# Side-chain swaps in a minibinder against a NUDIX hydrolase

The target is a NUDIX hydrolase from Thermodesulfobacteriota.

Target sequence: MHEKIKKRGRKPKETPEGRKREILEIVDKNCEPVSILNRESIHKKGLFHKIVHVFLFNEKGEIYLQKKSPLVDENPGLWTSSASGHVLAGEGALISAQRELREELSLKVKLKKVLKLPPSEETNMQCISLFVGYTKKIPKPNPLEIEEGGFFTIEKVENLLQTNPEIFSPTFRFLWKKYWENVSQKSQSEK

Starting binder sequence: MEPKYTLKDLIAVLSQPNPSDELILEMVRWALKNKRKAKGKDREDYRQMIIDAAQFIARNFPQ

In silico complex, binder last:
């Protein structure tokens, strides 16, 4: 299906300008899609749309974090989730998370959705689906998007959030809080 | 009961020399609305309509 349409249309460039032309779904406050529009217009108009985030852990329970290249448009130079990005129109959240993980870290990993958060000021008007995965592999960060990456202990991330929270994207700080609240509540109810 | 728009209908529209943007978006909104209620192949067809339309618009957006 994609190959027939791909051969007919002039493809957008794989550049920051080409990404502004990416077509996303506009969603309502319940994250239900209502139309499509290009990424640039959605951001300029503050319209609700969908993103994904991935928390990738190794066997030691450390989380992989990435520092965004200083050259990217969003959150330049800030530490954030293992991978993240926009859900493209017609693309499901899981497929989007897998695509972002492959594009940013060259990894294919089983992912499980652990949170879905509605649009709010704290989510920058985005519906966020958070996925978790585990890997024994060494991520290979894409230098076009990622300045640096590495595995951090949970304790180190918590310490940095207390002492230097500004090094993290606002979205990561919010997701970290929500993720651990969810883990804590689940552990208590299971007891 | 016949759906208003199908995947075949969208493909036909996208194959025209000057497809109507308004018609494409109308088909997309139809697919988005009805995908929620659809199962199996019908749901996948609506998903594919959204994907194909989005890719067409992204590639052929005028400059």

All structures and outcomes here are computed predictions, and no binding has been measured.

## The binder's three helices

The first candidate puts proline in place of Ala58, in the binder's third helix, and comes out level with the starting design in the prediction. Alanine only grazes the target's Arg21 and Ile23, and proline, in a shifted pose, grazes Arg21 alone. Neither compact side chain makes much of this surface. The starting design remains the running best.

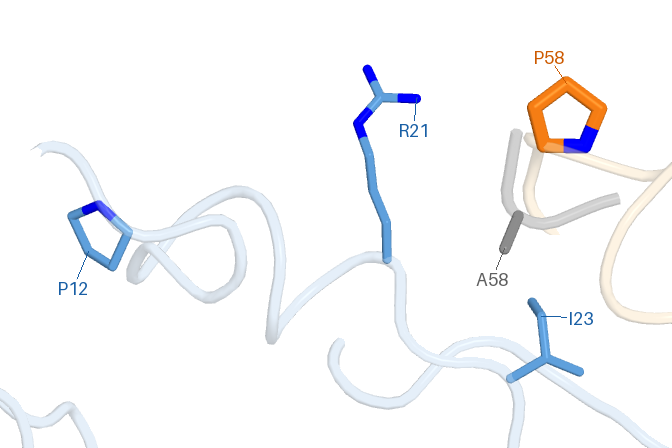
Proline in place of Ala58 near target Pro12, Arg21 and Ile23, with the old side chain gray, the new one orange and target residues blue. Dashes in these pictures mark polar contacts in a single prediction; some don't hold up in repeat predictions, and the text doesn't count them.

With phenylalanine in place of Leu32, in the second helix, the modelled interface is about as good as before. The ring keeps leucine's contacts with target Glu25, Pro33, Val34 and Ser35 and extends to Ile36. As the pose shifts, the backbone of binder Ala58 gains a hydrogen bond to target Arg21, but binder Arg29 loses its bond to target Ser35, and binder Ile50 leaves target Gly90. Gains and losses may cancel, and leucine stays.

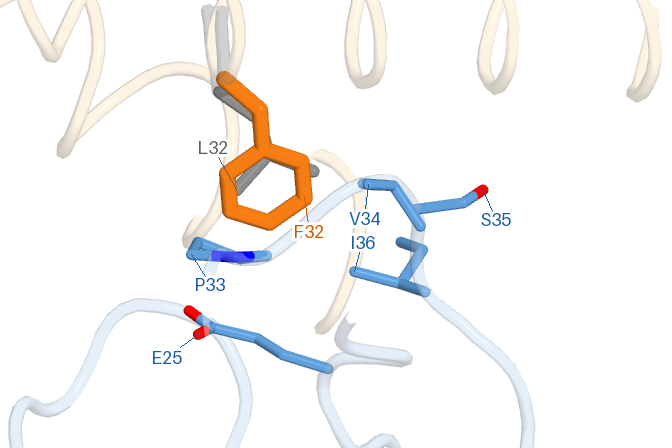
Phenylalanine in place of Leu32, beside target Glu25 and the stretch from Pro33 to Ile36.

Lysine in place of Ser15, in the first helix, is predicted to stabilize the complex. The pose shifts, but neither side chain holds a steady contact with the target, so the contacts do not explain the gain. This candidate becomes the running best, and Lys15 is carried forward.

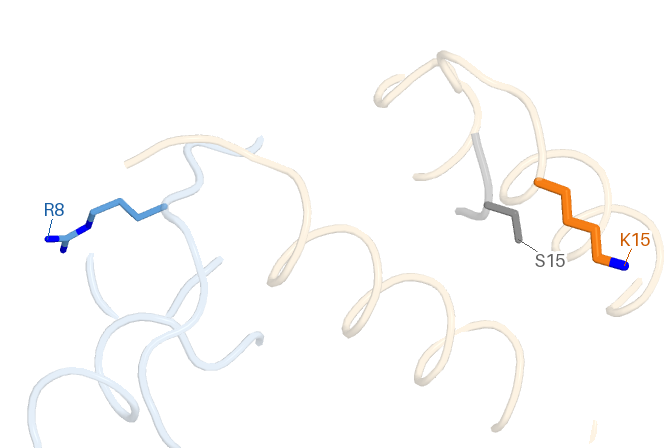
Lysine in place of Ser15, shown with target Arg8.

## Around target Ile23 and Ile36

Aspartate in place of Ile57, in the third helix, comes out behind in the prediction. Isoleucine lies against target Ile5 and Ile23, whereas aspartate finds no lasting partner. A short, charged side chain is costly to strip of water and probably suits these nonpolar neighbours poorly. Binder Phe61 meets target Ile36 in the shifted pose, but this does not make up the loss, and the swap is dropped.

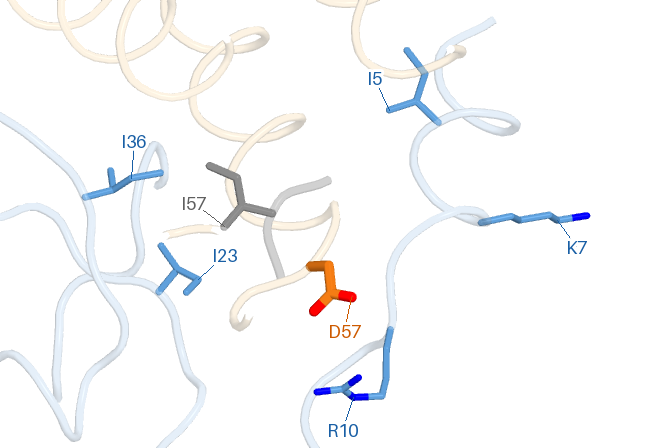
Aspartate in place of Ile57, with target Ile5, Ile23 and Ile36 among the residues drawn.

The next candidate combines phenylalanine in place of Leu25, tyrosine in place of Leu32 and glycine in place of Ala54, and the modelled interface deteriorates sharply. In the running best, the second helix sets Leu25 against target Ile5 and Ile36, and Leu32 against target Glu25, Pro33 and Ser35. Ala54, in the third helix, rests on target Ile23. After the swaps the binder cannot be placed with confidence, so there are no new contacts to interpret. The larger rings might crowd the interface, and glycine might loosen the helix, but no single swap can be blamed. None is kept.

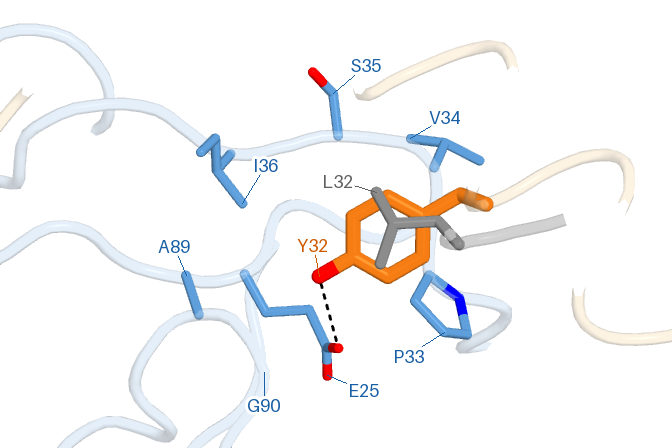
Tyrosine in place of Leu32, shown with target Glu25, Pro33 to Ile36, Ala89 and Gly90.

Leucine in place of Ile57 leaves the predicted stability essentially unchanged. The pose adjusts, and the side chain trades target Ile5 and Ile23 for Ile36. Set beside the aspartate result, this suggests that hydrophobic character matters more here than the exact branching. The running best keeps isoleucine.

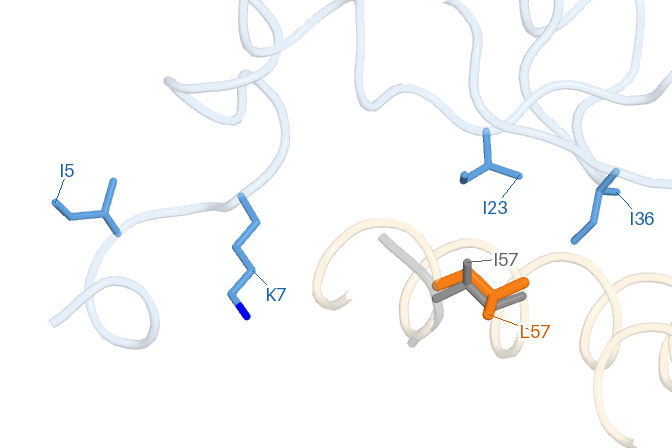
Leucine in place of Ile57, near target Ile5, Lys7, Ile23 and Ile36.

## The binder's third helix and tail

Aspartate in place of Gln63, the binder's terminal residue, makes no appreciable difference to the prediction. Glutamine brushes target Arg8 and Arg21, and after a shift in pose aspartate brushes target Asn38. The added negative charge forms no salt bridge with either arginine, and the swap is not retained.

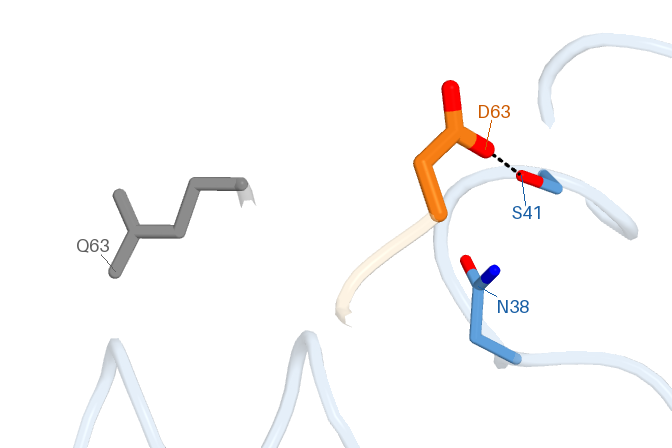
Aspartate in place of Gln63 near target Asn38 and Ser41, with the old binder laid onto the new pose.

With tyrosine in place of Ala58, the modelled interface improves. Where alanine hardly reaches target Arg21 and Ile23, tyrosine settles against Arg21 and Glu22 as the pose shifts. Although both target residues are charged, their side chains include methylene groups on which an aromatic ring can lie. The gain plausibly comes from reach and surface area that alanine and proline lack. Tyr58 joins Lys15 in the running best.

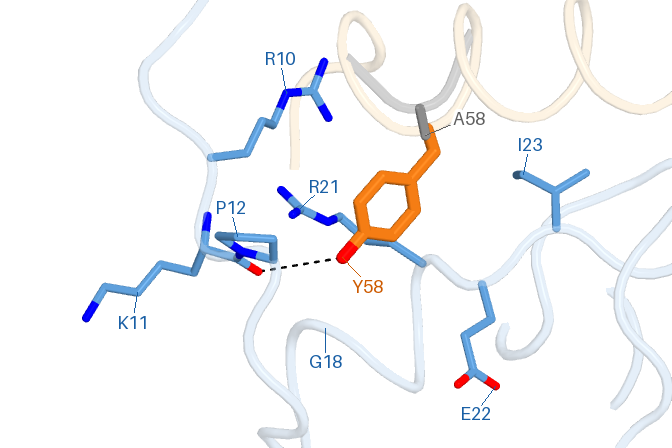
Tyrosine in place of Ala58, with target residues including Pro12, Arg21, Glu22 and Ile23.

Serine in place of Arg47, earlier in the third helix, is predicted to destabilize the complex. Arginine forms a hydrogen bond to the backbone of target Gly90, a loop residue that serine only skims. The likely cause is length, since serine can also donate a hydrogen bond but holds its hydroxyl close to the helix. A new bond from the backbone of binder Tyr58 to target Arg21 does not compensate, and Arg47 stays.

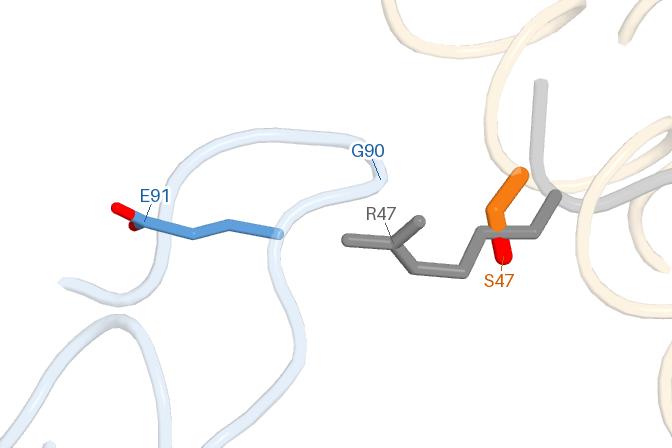
Serine in place of Arg47, beside target Gly90 and Glu91.

A candidate with phenylalanine in place of Ile57 comes out ahead in the prediction. In the running best, isoleucine contacts target Ile23, while the ring spans both Ile23 and Ile36. Phenylalanine appears to preserve the nonpolar character that aspartate lacks while bridging strand residues that isoleucine and leucine, in their latest poses, meet separately. Phe57 is carried forward.

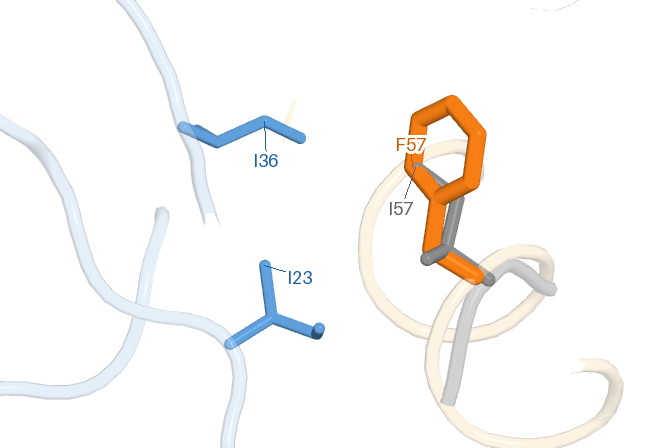
Phenylalanine in place of Ile57, with target Ile23 and Ile36.

The modelled interface deteriorates with asparagine in place of Tyr58. Tyrosine by now lies against target Pro12 as well as Arg21 and Glu22. Asparagine stays against Arg21 and hydrogen bonds to its backbone, but gives up the other contacts. Broad coverage by a ring seems to be worth more here than that added bond, and tyrosine is kept.

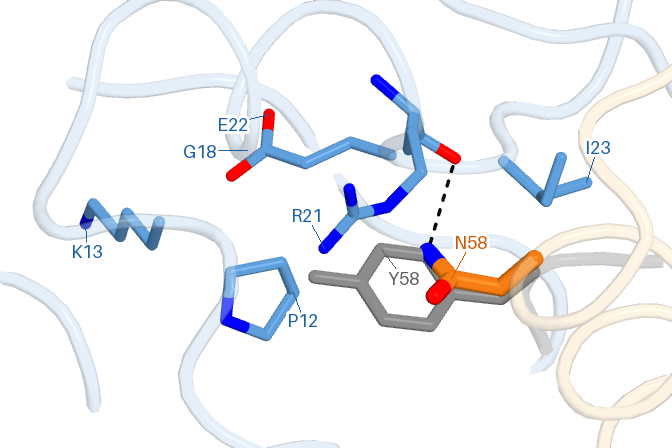
Asparagine in place of Tyr58, with target residues including Pro12, Arg21 and Glu22.

## Around target Arg8 and Pro12

Leucine in place of Gln48, valine in place of Ile50 and tyrosine in place of Phe56, all in the third helix, are together predicted to stabilize the complex. The pose shifts, and leucine rests against target Arg8, whereas glutamine has no stable partner. Valine preserves isoleucine's contacts with target Ala89 and Gly90, and neither ring at position 56 engages the target steadily. Leucine lying along the hydrocarbon portion of the arginine is a reasonable explanation, but the combined result cannot assign credit. All three swaps enter the running best.

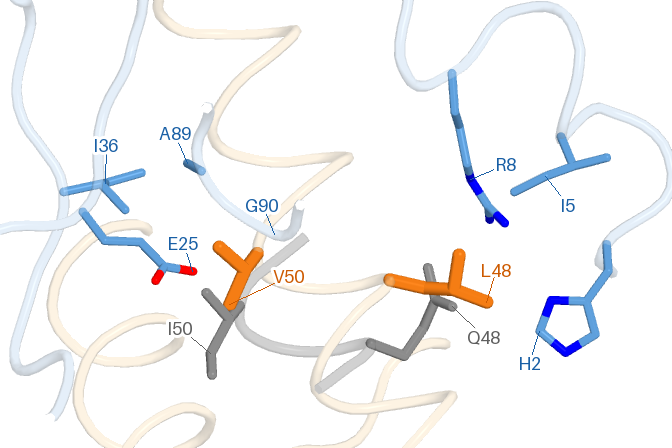
Valine in place of Ile50 and leucine in place of Gln48, with target residues including Arg8, Ala89 and Gly90.

Putting alanine back in place of Tyr58 leaves the candidate behind in the prediction. In the running best, tyrosine covers target Pro12, Arg21 and Glu22 and also hydrogen bonds to the backbone of target Lys13. Alanine offers only glancing contact with target Arg21 and Ile23. Binder Arg29 regains its bond to target Ser35 without rescuing the result. This reversal supports the value of tyrosine even after its neighbours have changed, and Tyr58 stays.

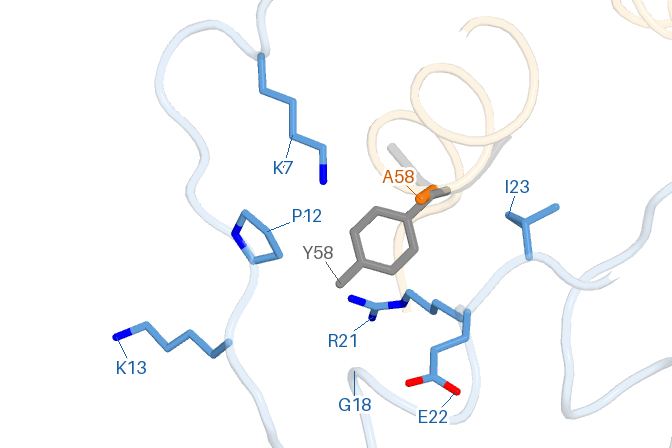
Alanine in place of Tyr58, with target residues including Pro12, Lys13, Arg21 and Glu22.

Alanine in place of Asp52 is predicted neither to stabilize nor to destabilize the complex appreciably. From the third helix, aspartate lies against target Arg8 and forms a salt bridge with it, and alanine loses both interactions. Salt bridges often contribute little overall because water solvates the separated charges well, which may be the case here. The running best retains Asp52.

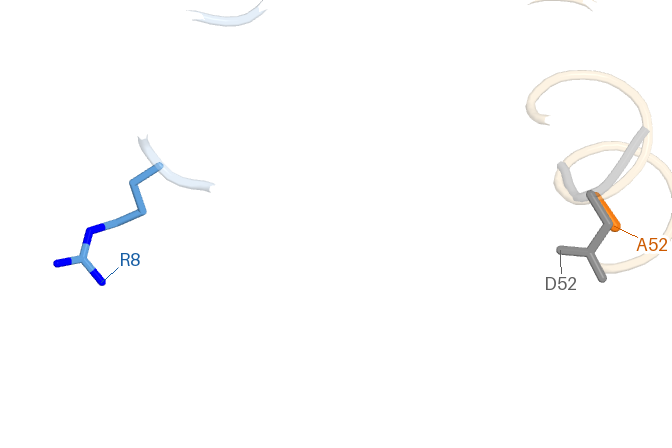
Alanine in place of Asp52, beside target Arg8.

A candidate carrying glutamine in place of Leu48, glutamate in place of Gln55 and glutamate in place of Tyr58 comes out far behind in the prediction. Position 48 loses its hold on target Arg8, and position 55 loses its faint contact with target Lys7 and Arg8. The binder adopts a different pose, in which Glu58 hydrogen bonds to target Asn38 and Ser41 instead of occupying tyrosine's site. Acidic residues might seem a match for this basic stretch of the target, yet neither glutamate forms a salt bridge. Losing tyrosine probably contributes, given the single swaps at that position, but its share is unknown. The set is discarded.

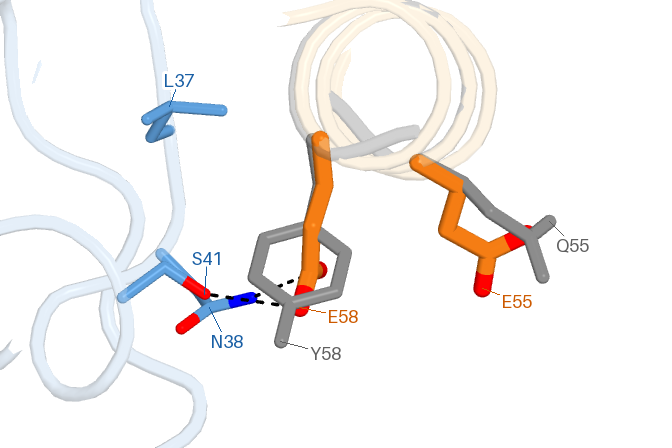
Glutamate in place of both Tyr58 and Gln55, with target Leu37, Asn38 and Ser41 and the old binder laid onto the new pose.

With glutamine in place of Asp52, tryptophan in place of Phe57 and tryptophan in place of Arg59, the modelled interface deteriorates. The salt bridge to target Arg8 disappears, and Trp57 keeps target Ile36 but loses Ile23. In return, Trp59 reaches target Pro12, where arginine had no steady contact, and binder Arg29 bonds to target Ser35. Since alanine is tolerated at position 52, a poorer fit of the bulkier ring at 57 is a plausible cause, though it is not tested alone. The running best is unchanged.

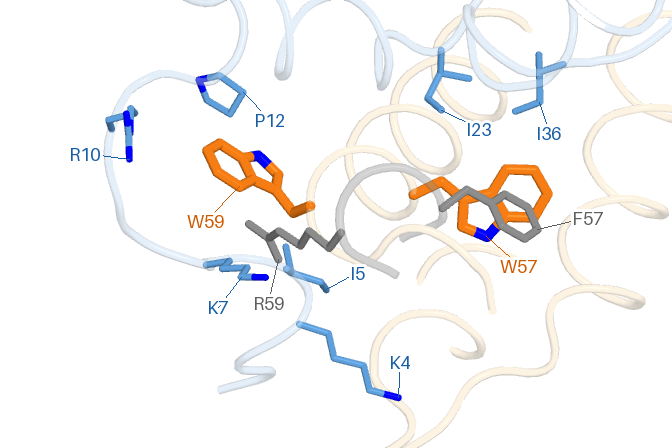
Tryptophan in place of both Arg59 and Phe57, with target residues including Pro12, Ile23 and Ile36.

## Near target Lys20 and His2

Glycine in place of Gln63 comes out about even in the prediction. Glutamine makes only fleeting contact with target Lys20, Arg21 and Glu40, and glycine has no persistent contact at all. As with aspartate at this position, the result suggests that the terminal side chain contributes little. Glutamine remains.

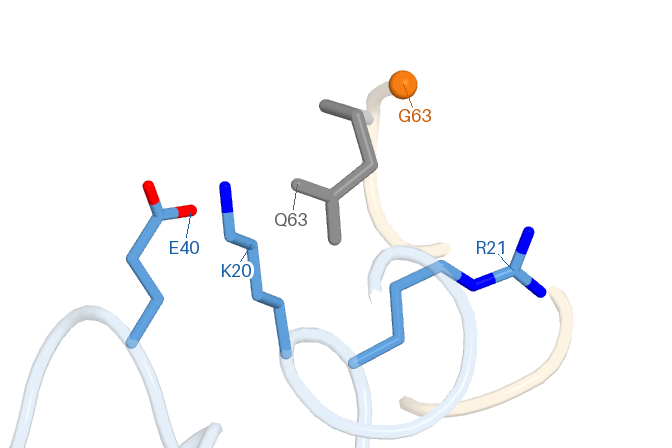
Glycine in place of Gln63, near target Lys20, Arg21 and Glu40.

The modelled interface holds steady with serine in place of Asp45. Neither side chain at this third-helix position engages the target consistently. Binder Arg29 again picks up its hydrogen bond to target Ser35, with no evident benefit, and the swap is not carried forward.

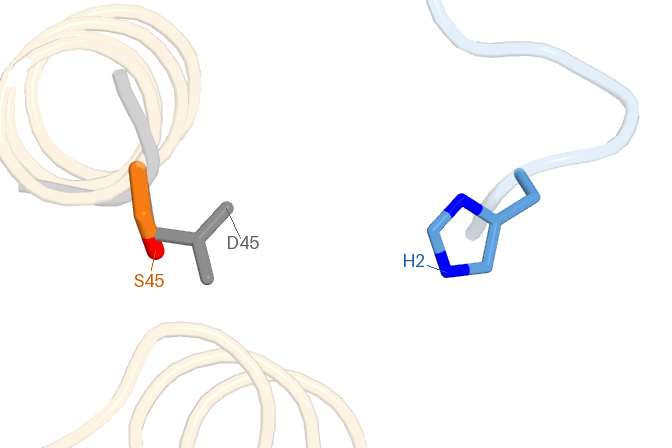
Serine in place of Asp45, shown with target His2.

## The interface as a whole

The best design overall carries Lys15, Leu48, Val50, Tyr56, Phe57 and Tyr58, and it comes out far ahead of the starting design in the prediction, with a confidently modelled interface.

Its sequence: MEPKYTLKDLIAVLKQPNPSDELILEMVRWALKNKRKAKGKDREDYRLMVIDAAQYFYRNFPQ

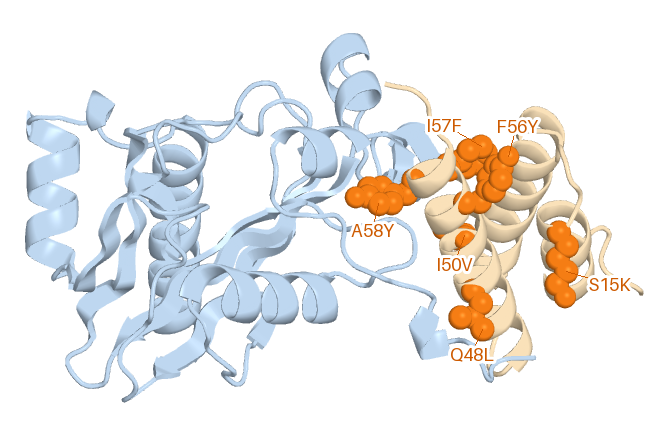
The whole final complex, with the target pale blue, the binder pale orange and side chains that differ from the start as orange spheres.

The predictions favor a binder that covers the target's Ile23 and Ile36 with nonpolar side chains. Binder Leu25 and Val28 meet target Ile36, binder Ala54 meets target Ile23, and phenylalanine, the preferred residue among those tried at 57, spans both. Alongside them, binder Leu32 lies on target Pro33 to Ser35, binder Arg29 on target Ser35 and binder Phe61 on target Asn38. Binder Arg36 forms a salt bridge with target Glu32, although its value is untested.

Around this core, the predictions favor side chains with reach. Tyrosine at 58 covers target Pro12, Arg21 and Glu22 and bonds to the backbone of Lys13, while arginine at 47 bonds to the backbone of target Gly90. Aliphatic residues at binder positions 48, 50 and 51 fit against target Arg8, Ala89 and Gly90, though their separate contributions are unresolved. Lysine at 15 is also favored, for no reason visible in the contacts.

The swaps to avoid, on these predictions, are aspartate at 57, a short side chain at 47 or 58, and the combinations tried here that bring larger rings at 25 and 32 with glycine at 54, glutamates at 55 and 58 with glutamine at 48, or tryptophans at 57 and 59 with glutamine at 52. Positions 45, 52 and 63 tolerate the single swaps tried, even when a salt bridge is lost.